# Designing a Three-Helix Binder for a BlaI/MecI/CopY Family Regulator

The target is a bacterial transcriptional regulator of the BlaI/MecI/CopY family; the sequence shown may be a single domain of it. The chosen site poses a mixed chemical problem. Leucines, isoleucines and aromatic residues offer nonpolar surface that a binder can cover, but glutamates, lysines and polar side chains are scattered among them. A binder must therefore bury greasy surface while answering the charges and hydrogen-bonding groups around it.

The binder is a small protein of three helices. Every structure and every outcome described here was computed, not measured in a laboratory.

Each design was compared with the parent sequence, meaning the best design reached so far. Replacements entered the parent sequence only when the design carrying them was predicted to be an improvement.

Target sequence: MARPEIRLHEGELNVMELLWANKVLAARDISKIIKEYIGWEKNTTYTVIKRLIDKGAIKREDPGFLCRAAISKRTVQNIETKALLDKLYNGSLSTFLADYLKNQDLNRAEILELERILSEQRF

Starting binder sequence: SPTQEEVNALIARWYSDDQLRRMADVLSRKGPDASPNAKALVRVIRRELARRAKRRALLRRYAGPDFQD

Modelled complex:
């Protein structure tokens, strides 16, 4: 059963992308990386980490303020896209993108190739 | 309904590097004759691939022996 209703903003996703790429990071290391990656000061990053813990997206382990992702990238992807697309395309990202691509002035062979790529397992 | 930018960001964020490179190749085949929308999607894809490469480099630098590619 999917975790309900964890909605993440772009800044929060940047933090989560670090944890999906690396199993465990100390909050101080997240802060150093995020400063160089998107320019946030330490206090901003710690505020976001604490909000992600409160939302259930990060699990904190002590001592050391170690952070792990508590939700998968696929779960977040499904929540983010389904709310946006659900009413139009029965929640199917691939169906929506296939229709979107038909409007890009592509020939049928190109459309079929893109549809095949989009239908492959993302993880 | 979602804007073109929202759709392009969705595509770029949620697919693998290999899928993104292959999509960019298909979208780029017409070169100058590609539609403005196809060109915009290619630019967003390439920007995201560059962002991912930067993120991996930073993880190698700061996460050290715990980093997995």
């Amino acid at each position: 059963m999917a975790r309900p209703e964890i909605r993440l903003h772009e800044g929060e996703l940047n933090v989560m992308e670090l944890l999906w790429a690396n199993k465990v990071l100390a909050a101080r290391d997240i802060s150093k990386i995020i400063k160089e990656y998107i320019g946030w000061e330490k206090n901003t990053t710690y505020t976001v980490i604490k909000r992600l813990i409160d939302k259930g997206a990060i699990k904190r382990e002590d001592p050391g303020f170690l952070c792990r992702a508590a939700i998968s990238k696929r779960t977040v992807q499904n929540i983010e896209t389904k709310a946006l697309l659900d009413k139009l395309y029965n929640g199917s990202l691939s169906t929506f993108l296939a229709d979107y691509l038909k409007n890009q002035d592509l020939n049928r062979a190109e459309i079929l190739e893109l549809e095949r790529i989009l239908s492959e397992q993302r993880f | 309904s979602p804007t073109q930018e929202e759709v392009n960001a969705l595509i770029a964020r949620w697919y693998s590097d290999d899928q993104l490179r292959r999509m960019a190749d298909v979208l780029s085949r017409k070169g100058p004759d590609a539609s403005p929308n196809a060109k915009a999607l290619v630019r967003v894809i390439r920007r995201e691939l560059a962002r991912r490469a930067k993120r991996r480099a930073l993880l190698r630098r700061y996460a050290g022996p715990d980093f997995q590619d």

## Lysine in place of Leu58

The first design placed lysine in place of Leu58, and predicted affinity was essentially unchanged. The parent sequence stayed as it was. Leu58, in the binder's third helix, had rested against the target's Ile33, Glu36 and Tyr37. Lysine kept only the contact with Tyr37, and although it carried a positive charge, no salt bridge with Glu36 appeared. Elsewhere, the binder's Arg13 lost its salt bridge with the target's Glu17, while the binder's Ser35 gained a hydrogen bond to Gln104. These mixed changes may have offset one another.

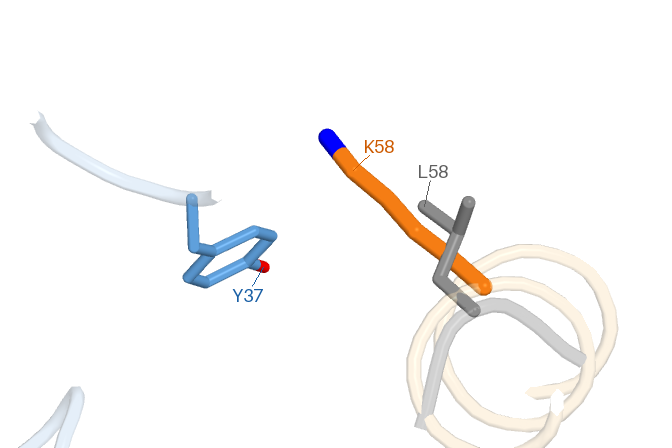
Lysine in place of Leu58, with the old side chain in gray, the new one in orange and the target's Tyr37 in blue. In every panel, a dashed line is a polar contact in that particular model; only those that persist from model to model count as bonds in the text.

## Isoleucine in place of Met23

Isoleucine in place of Met23 had a positive predicted effect, and the replacement was carried forward. Residue 23 lies in the binder's second helix. Methionine had touched the target's Leu114, Ile117 and Leu118; isoleucine kept the first two and gave up Leu118. The binder's Leu27 also lost its contact with Leu114. The contacts alone do not explain the gain, since there were fewer of them. What can be said is that isoleucine preserved the nonpolar character that suits this greasy part of the target.

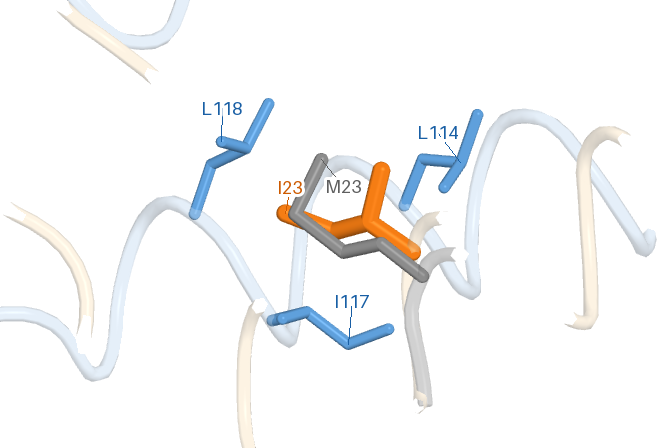
Isoleucine in place of Met23, beside the target's Leu114, Ile117 and Leu118.

## Phenylalanine in place of Tyr15, with histidine in place of Leu59

This design combined phenylalanine in place of Tyr15 with histidine in place of Leu59. Predicted affinity decreased, and neither replacement was kept. Tyr15, in the loop after the first helix, had contacted the target's Leu118; phenylalanine touched both Leu97 and Leu118. Leu59, in the third helix, had covered the target's Leu18 and Leu25. Histidine exchanged those contacts for packing and a hydrogen bond with Asn22. Losing nonpolar cover over two leucines may have contributed, but the design does not separate the two replacements.

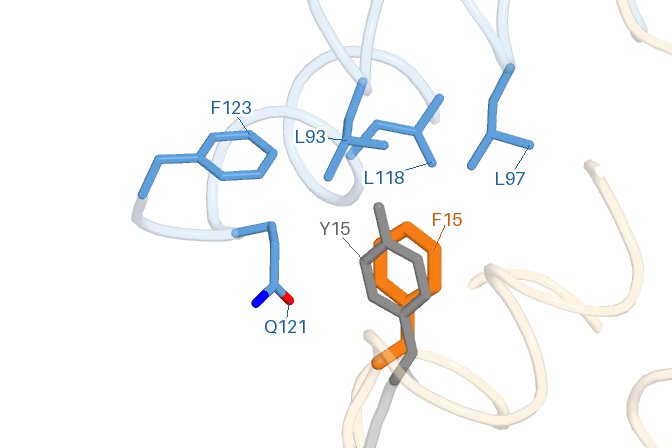
Phenylalanine in place of Tyr15, beside the target's Leu93, Leu97, Leu118, Gln121 and Phe123.

## Phenylalanine in place of Leu10, with alanine in place of Pro65

Here phenylalanine took the place of Leu10, in the first helix, and alanine took the place of Pro65, in the loop near the chain's end. The predicted effect was strongly positive, and both replacements joined the parent sequence. Leu10 had met the target's Leu84 and Leu93. Phenylalanine met Glu80, Thr81 and Leu84, while the binder's Glu6 gained contacts with Leu84 and Lys87, and its Thr3 with Leu88. Residue 65 had no steady target contact before or after. The larger aromatic side chain probably helped by covering more surface, but because the replacements came together, the gain belongs to the pair.

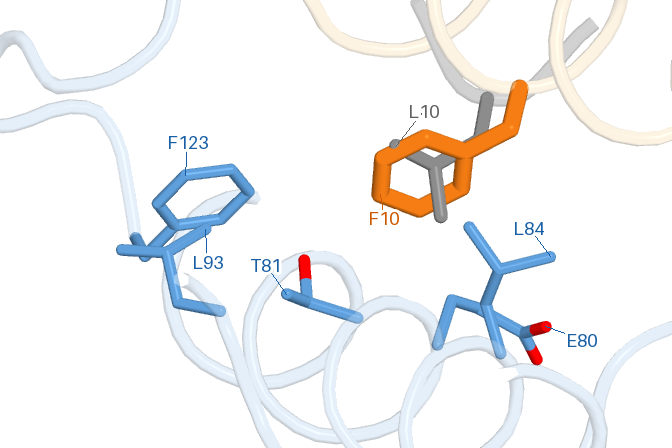
Phenylalanine in place of Leu10, beside the target's Glu80, Thr81, Leu84, Leu93 and Phe123.

## Glutamine in place of Leu41

With glutamine in place of Leu41, predicted affinity increased, and glutamine entered the parent sequence. Position 41 is in the third helix, facing the target's Tyr100. Leucine had only packed against that tyrosine; glutamine kept the packing and added a hydrogen bond. There were costs nearby, as the binder's Asn8 lost its own hydrogen bond to Tyr100 and Val7 lost contact with Phe96. A polar side chain that can both touch and hydrogen-bond to tyrosine plausibly accounts for some of the improvement.

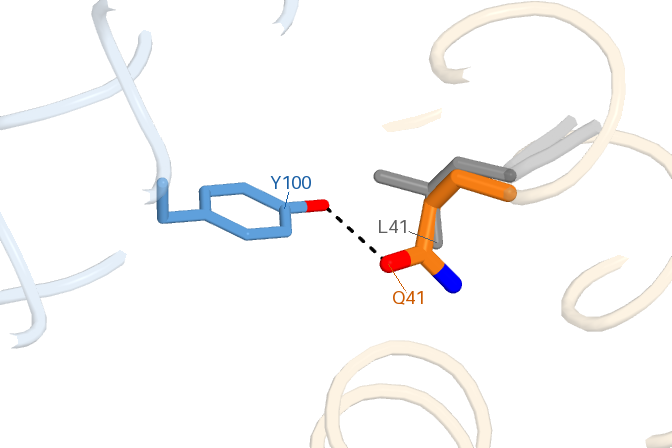
Glutamine in place of Leu41, beside the target's Tyr100.

## Serine in place of Gln4

Serine in place of Gln4 left the predicted affinity about where it was, so the parent sequence did not change. Gln4, near the start of the first helix, had made no steady contact with the target, and serine made none either. Exchanging one uncharged polar residue for a smaller one, away from any lasting contact, would be expected to matter little.

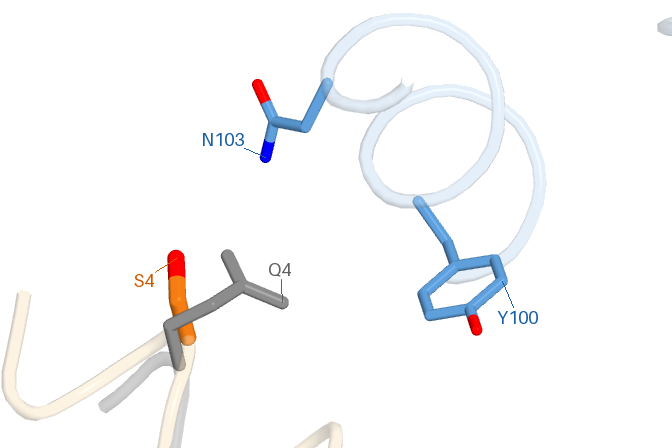
Serine in place of Gln4, with the target's Tyr100 and Asn103.

## Isoleucine in place of Phe10, with phenylalanine in place of Tyr15

This design put isoleucine in place of Phe10 and phenylalanine in place of Tyr15. Its predicted effect was strongly negative, and the parent sequence was retained. Phe10 had touched the target's Thr81, Leu84 and Phe123, of which isoleucine kept only Leu84. The neighboring contacts of Thr3 with Leu88, and of Glu6 with Leu84 and Lys87, also disappeared. At position 15, phenylalanine still packed against Leu118 and Gln121 but, having no hydroxyl group, lost tyrosine's hydrogen bond to the backbone of Leu118. Either loss could have hurt; the design cannot apportion the blame.

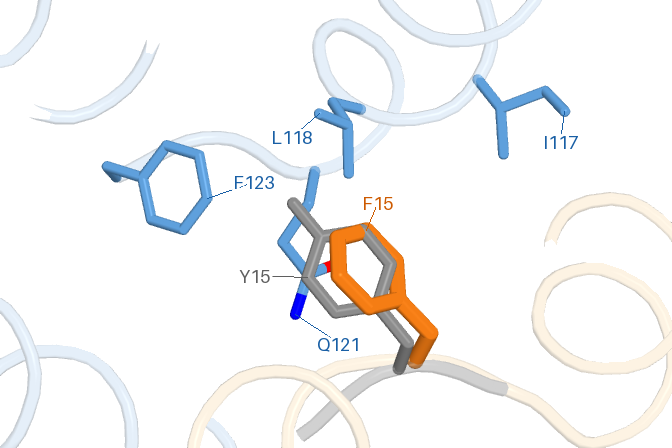
Phenylalanine in place of Tyr15, beside the target's Ile117, Leu118, Gln121 and Phe123.

## Leucine in place of Trp14, with lysine in place of Arg51

Leucine in place of Trp14 was paired with lysine in place of Arg51, and predicted affinity decreased. Both replacements were dropped. Trp14, late in the first helix, had spread across the target's Leu13, Trp20, Lys73, Val76, Gln77 and Glu80. Leucine reached only Gln77, Gln121 and Phe123, although the backbone hydrogen bond from residue 14 to Gln121 survived. In the third helix, Arg51 had hydrogen-bonded to Asn14 and packed against Tyr37; lysine retained just a faint contact with Tyr37. The smaller side chain at position 14 may have left much of the surface uncovered, but the share owed to each replacement is unknown.

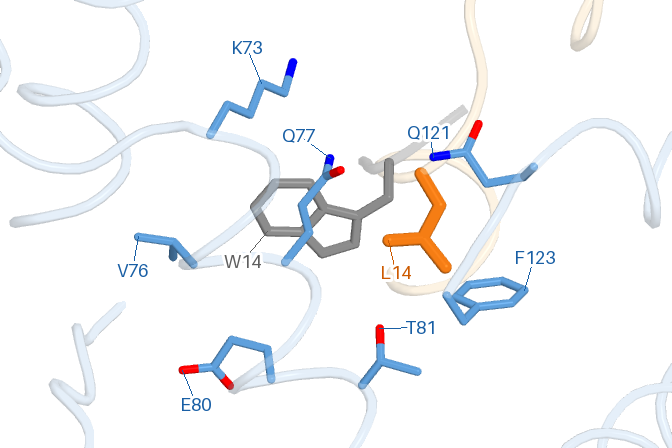
Leucine in place of Trp14, beside the target's Lys73, Val76, Gln77, Glu80, Thr81, Gln121 and Phe123.

## Isoleucine in place of Leu58

Isoleucine in place of Leu58 produced no appreciable change in predicted affinity, and leucine remained in the parent sequence. Both side chains rested on the target's Ile33, Glu36 and Tyr37. Around them, the binder's Lys54 shifted its hydrogen bond from the backbone of Glu36 to that of Tyr37, and Arg55 lost its hydrogen bond to Tyr37. Two nonpolar side chains of equal carbon count appear interchangeable here, in keeping with the unchanged direct contacts.

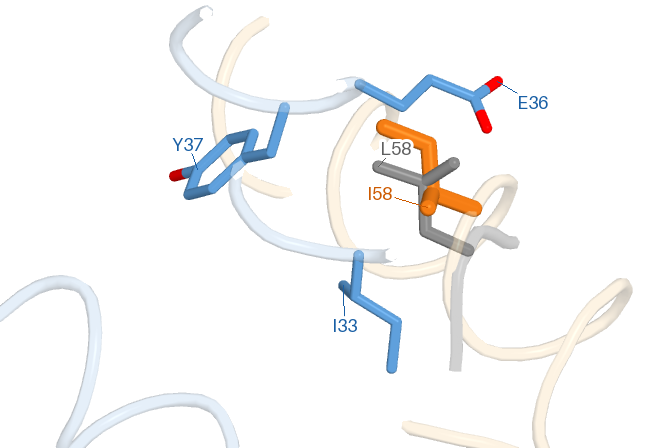
Isoleucine in place of Leu58, beside the target's Ile33, Glu36 and Tyr37.

## Histidine in place of Ile23

Histidine in place of Ile23 had a negative predicted effect, so isoleucine stayed. Isoleucine had contacted the target's Leu114 and Ile117. Histidine touched Leu114, Leu118 and Tyr100, and hydrogen-bonded to Tyr100, while the binder's Gln41 lost its packing against that same tyrosine. The new side chain thus had more listed contacts but a poorer prediction. A likely reason is that a polar ring suits this leucine- and isoleucine-rich patch less well than a purely nonpolar side chain.

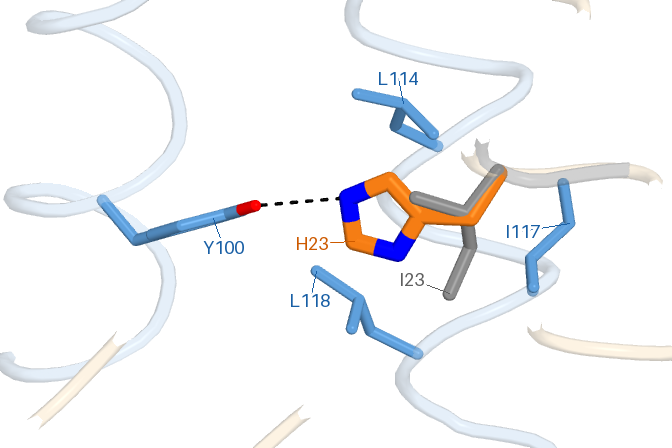
Histidine in place of Ile23, beside the target's Tyr100, Leu114, Ile117 and Leu118.

## Glutamine in place of Phe67

For glutamine in place of Phe67, the predicted effect was close to nil, and the parent sequence was unaltered. Phe67 lies in the loop near the binder's end, where it had touched the target's Ala21. Glutamine touched Asn22 instead. One small contact replaced another, which fits a position with little influence on the prediction.

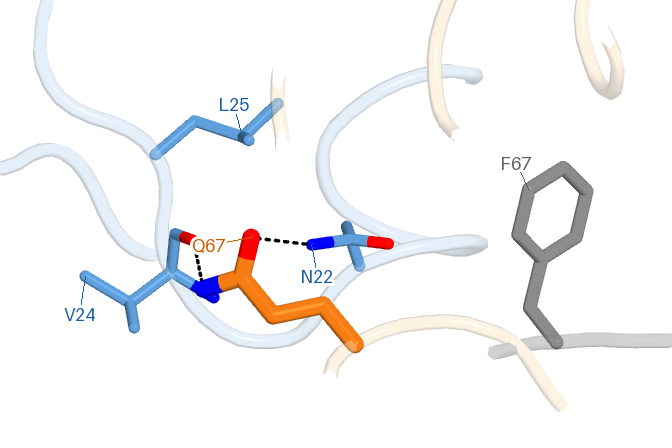
Glutamine in place of Phe67, with the target's Asn22, Val24 and Leu25.

## Methionine in place of Gln41

Predicted affinity fell when methionine was put in place of Gln41, and glutamine was kept. The hydrogen bond to the target's Tyr100 vanished, and only slight contact with that residue remained. The binder's Asn8 did gain a hydrogen bond to Tyr100, but Phe10 lost its contact with Phe123. The decrease is consistent with the loss of a polar group able to hydrogen-bond to the tyrosine.

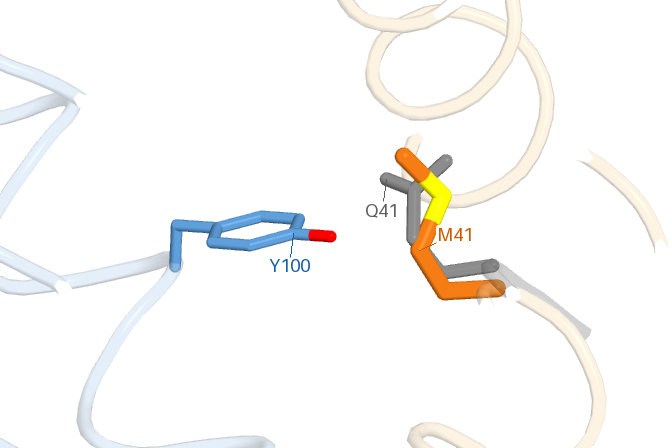
Methionine in place of Gln41, beside the target's Tyr100.

## Aspartate in place of Arg55

Aspartate in place of Arg55 gave a negative predicted effect and was not carried forward. Arg55, in the third helix, had formed a salt bridge with the target's Glu17, packed against Glu17, Leu18 and Tyr37, and hydrogen-bonded to Tyr37. Aspartate kept no more than a slight touch on Tyr37. The reversal of charge offers a simple explanation: a negative side chain cannot form a salt bridge with a glutamate.

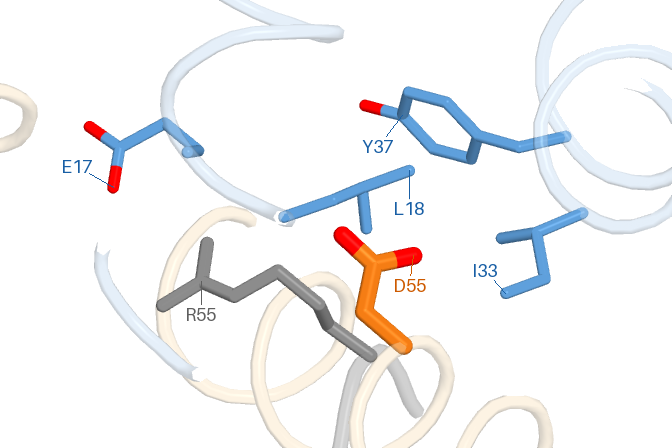
Aspartate in place of Arg55, beside the target's Glu17, Leu18, Ile33 and Tyr37.

## Asparagine in place of Gln4, with leucine in place of Ala63

Asparagine in place of Gln4 and leucine in place of Ala63 together left predicted affinity nearly level, and the parent sequence stood. Asparagine made only a glancing contact with the target's Asn103. In the third helix, Ala63 had lightly touched Asn22 and Leu25; leucine packed against Leu25 and Asp29. Meanwhile the binder's Leu59 lost its contact with Leu25, so the larger side chain may simply have taken over surface already covered.

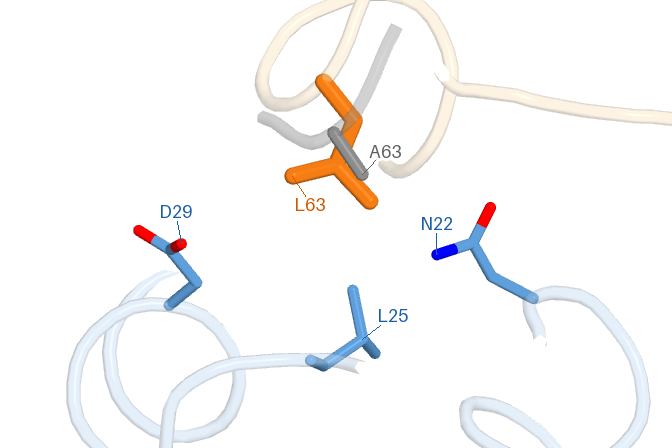
Leucine in place of Ala63, beside the target's Asn22, Leu25 and Asp29.

## Leucine in place of Ala63

Tested alone, leucine in place of Ala63 again made no clear difference to predicted affinity, and alanine remained. This time leucine packed against the target's Asn22. The binder's Leu59 once more lost Leu25, and its Lys30 lost a salt bridge with Glu110. The added nonpolar bulk was probably offset by such losses.

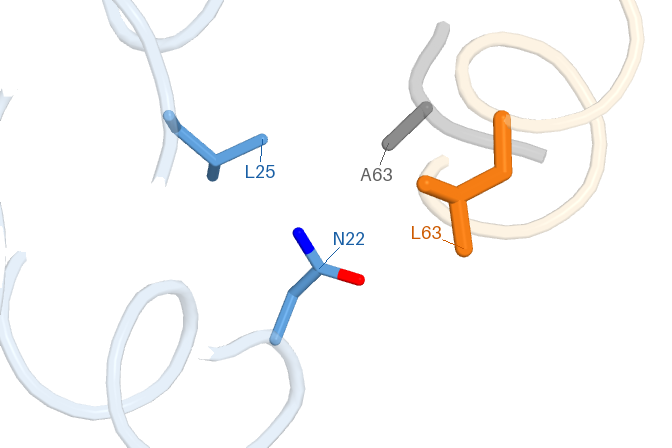
Leucine in place of Ala63 as a single replacement, beside the target's Asn22 and Leu25.

## Alanine in place of Phe10

Alanine in place of Phe10 lowered predicted affinity, and phenylalanine was retained. Contacts with the target's Thr81, Leu84 and Phe123 shrank to a faint one with Leu84. The binder's Glu6 lost Lys87, and its Arg13 lost both Leu13 and the salt bridge with Glu17. As a single replacement, this design ties the decrease to position 10, where alanine is probably too small to cover the surface that phenylalanine had covered.

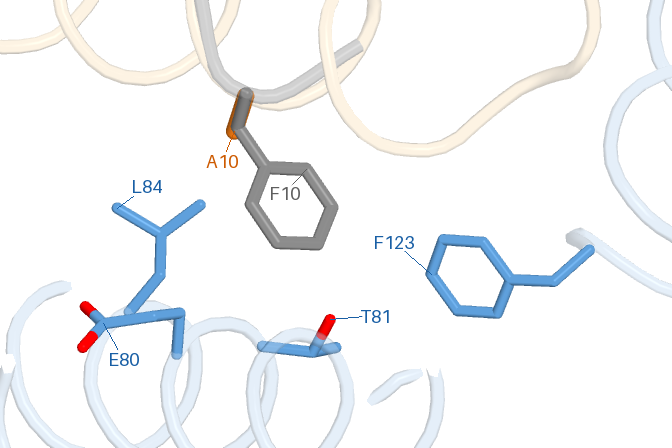
Alanine in place of Phe10, beside the target's Glu80, Thr81, Leu84 and Phe123.

## Phenylalanine in place of Arg22

Phenylalanine in place of Arg22 was predicted to weaken binding, so arginine stayed. Arg22, in the second helix, had packed against the target's Ile117 and formed a salt bridge with Glu120. Phenylalanine still met Ile117 and added Glu113, but it carries no charge and the salt bridge was lost. That missing charge pair is the likeliest reason for the decrease.

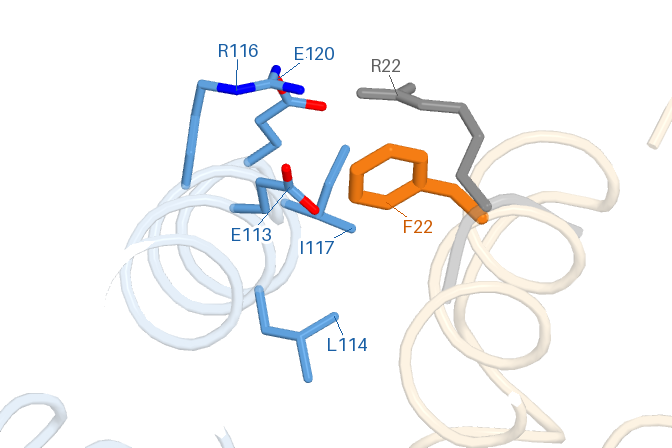
Phenylalanine in place of Arg22, beside the target's Glu113, Leu114, Arg116, Ile117 and Glu120.

## The Final Design

The best design overall was the one that introduced Gln41. It carried four replacements relative to the start: phenylalanine at 10, isoleucine at 23, glutamine at 41 and alanine at 65. Its predicted affinity was far higher than that of the starting design.

Final binder sequence: SPTQEEVNAFIARWYSDDQLRRIADVLSRKGPDASPNAKAQVRVIRRELARRAKRRALLRRYAGADFQD

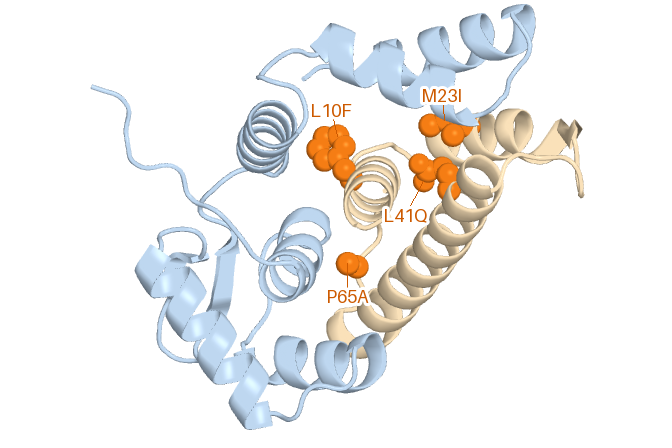
The whole final complex, with the target in pale blue, the binder in pale orange and the side chains that differ from the start as orange spheres.

## What This Target Wants from a Binder

The predictions favor a large aromatic side chain at position 10, set against the target's Thr81, Leu84 and Phe123. Alanine there was predicted to be worse, and isoleucine fared badly in a design that also changed Tyr15. Position 23 favors a compact nonpolar residue facing Leu114 and Ile117: isoleucine was preferred to both methionine and histidine. Position 41 favors glutamine, which can pack against Tyr100 and hydrogen-bond to it; leucine and methionine were both predicted to be poorer.

Positive charge matters where the target is acidic. The predictions favor arginine at 22, near Glu120, and at 55, near Glu17. Replacing either with a residue that could not form the salt bridge was unfavorable.

Other lessons are less certain. Trp14, Tyr15, Arg51 and Leu59 make substantial contacts and are prudent to keep, but they were changed only in combination, so their separate contributions remain open. Positions 4, 58, 63 and 67 tolerated the replacements tried, making them reasonable places to adjust other properties.

What to avoid follows from the same chemistry: shrinking the aromatic at 10, placing a polar ring against the leucine and isoleucine patch at 23, and discarding positive charges that face glutamates. A longer list of contacts is also no guarantee, as histidine at 23 showed.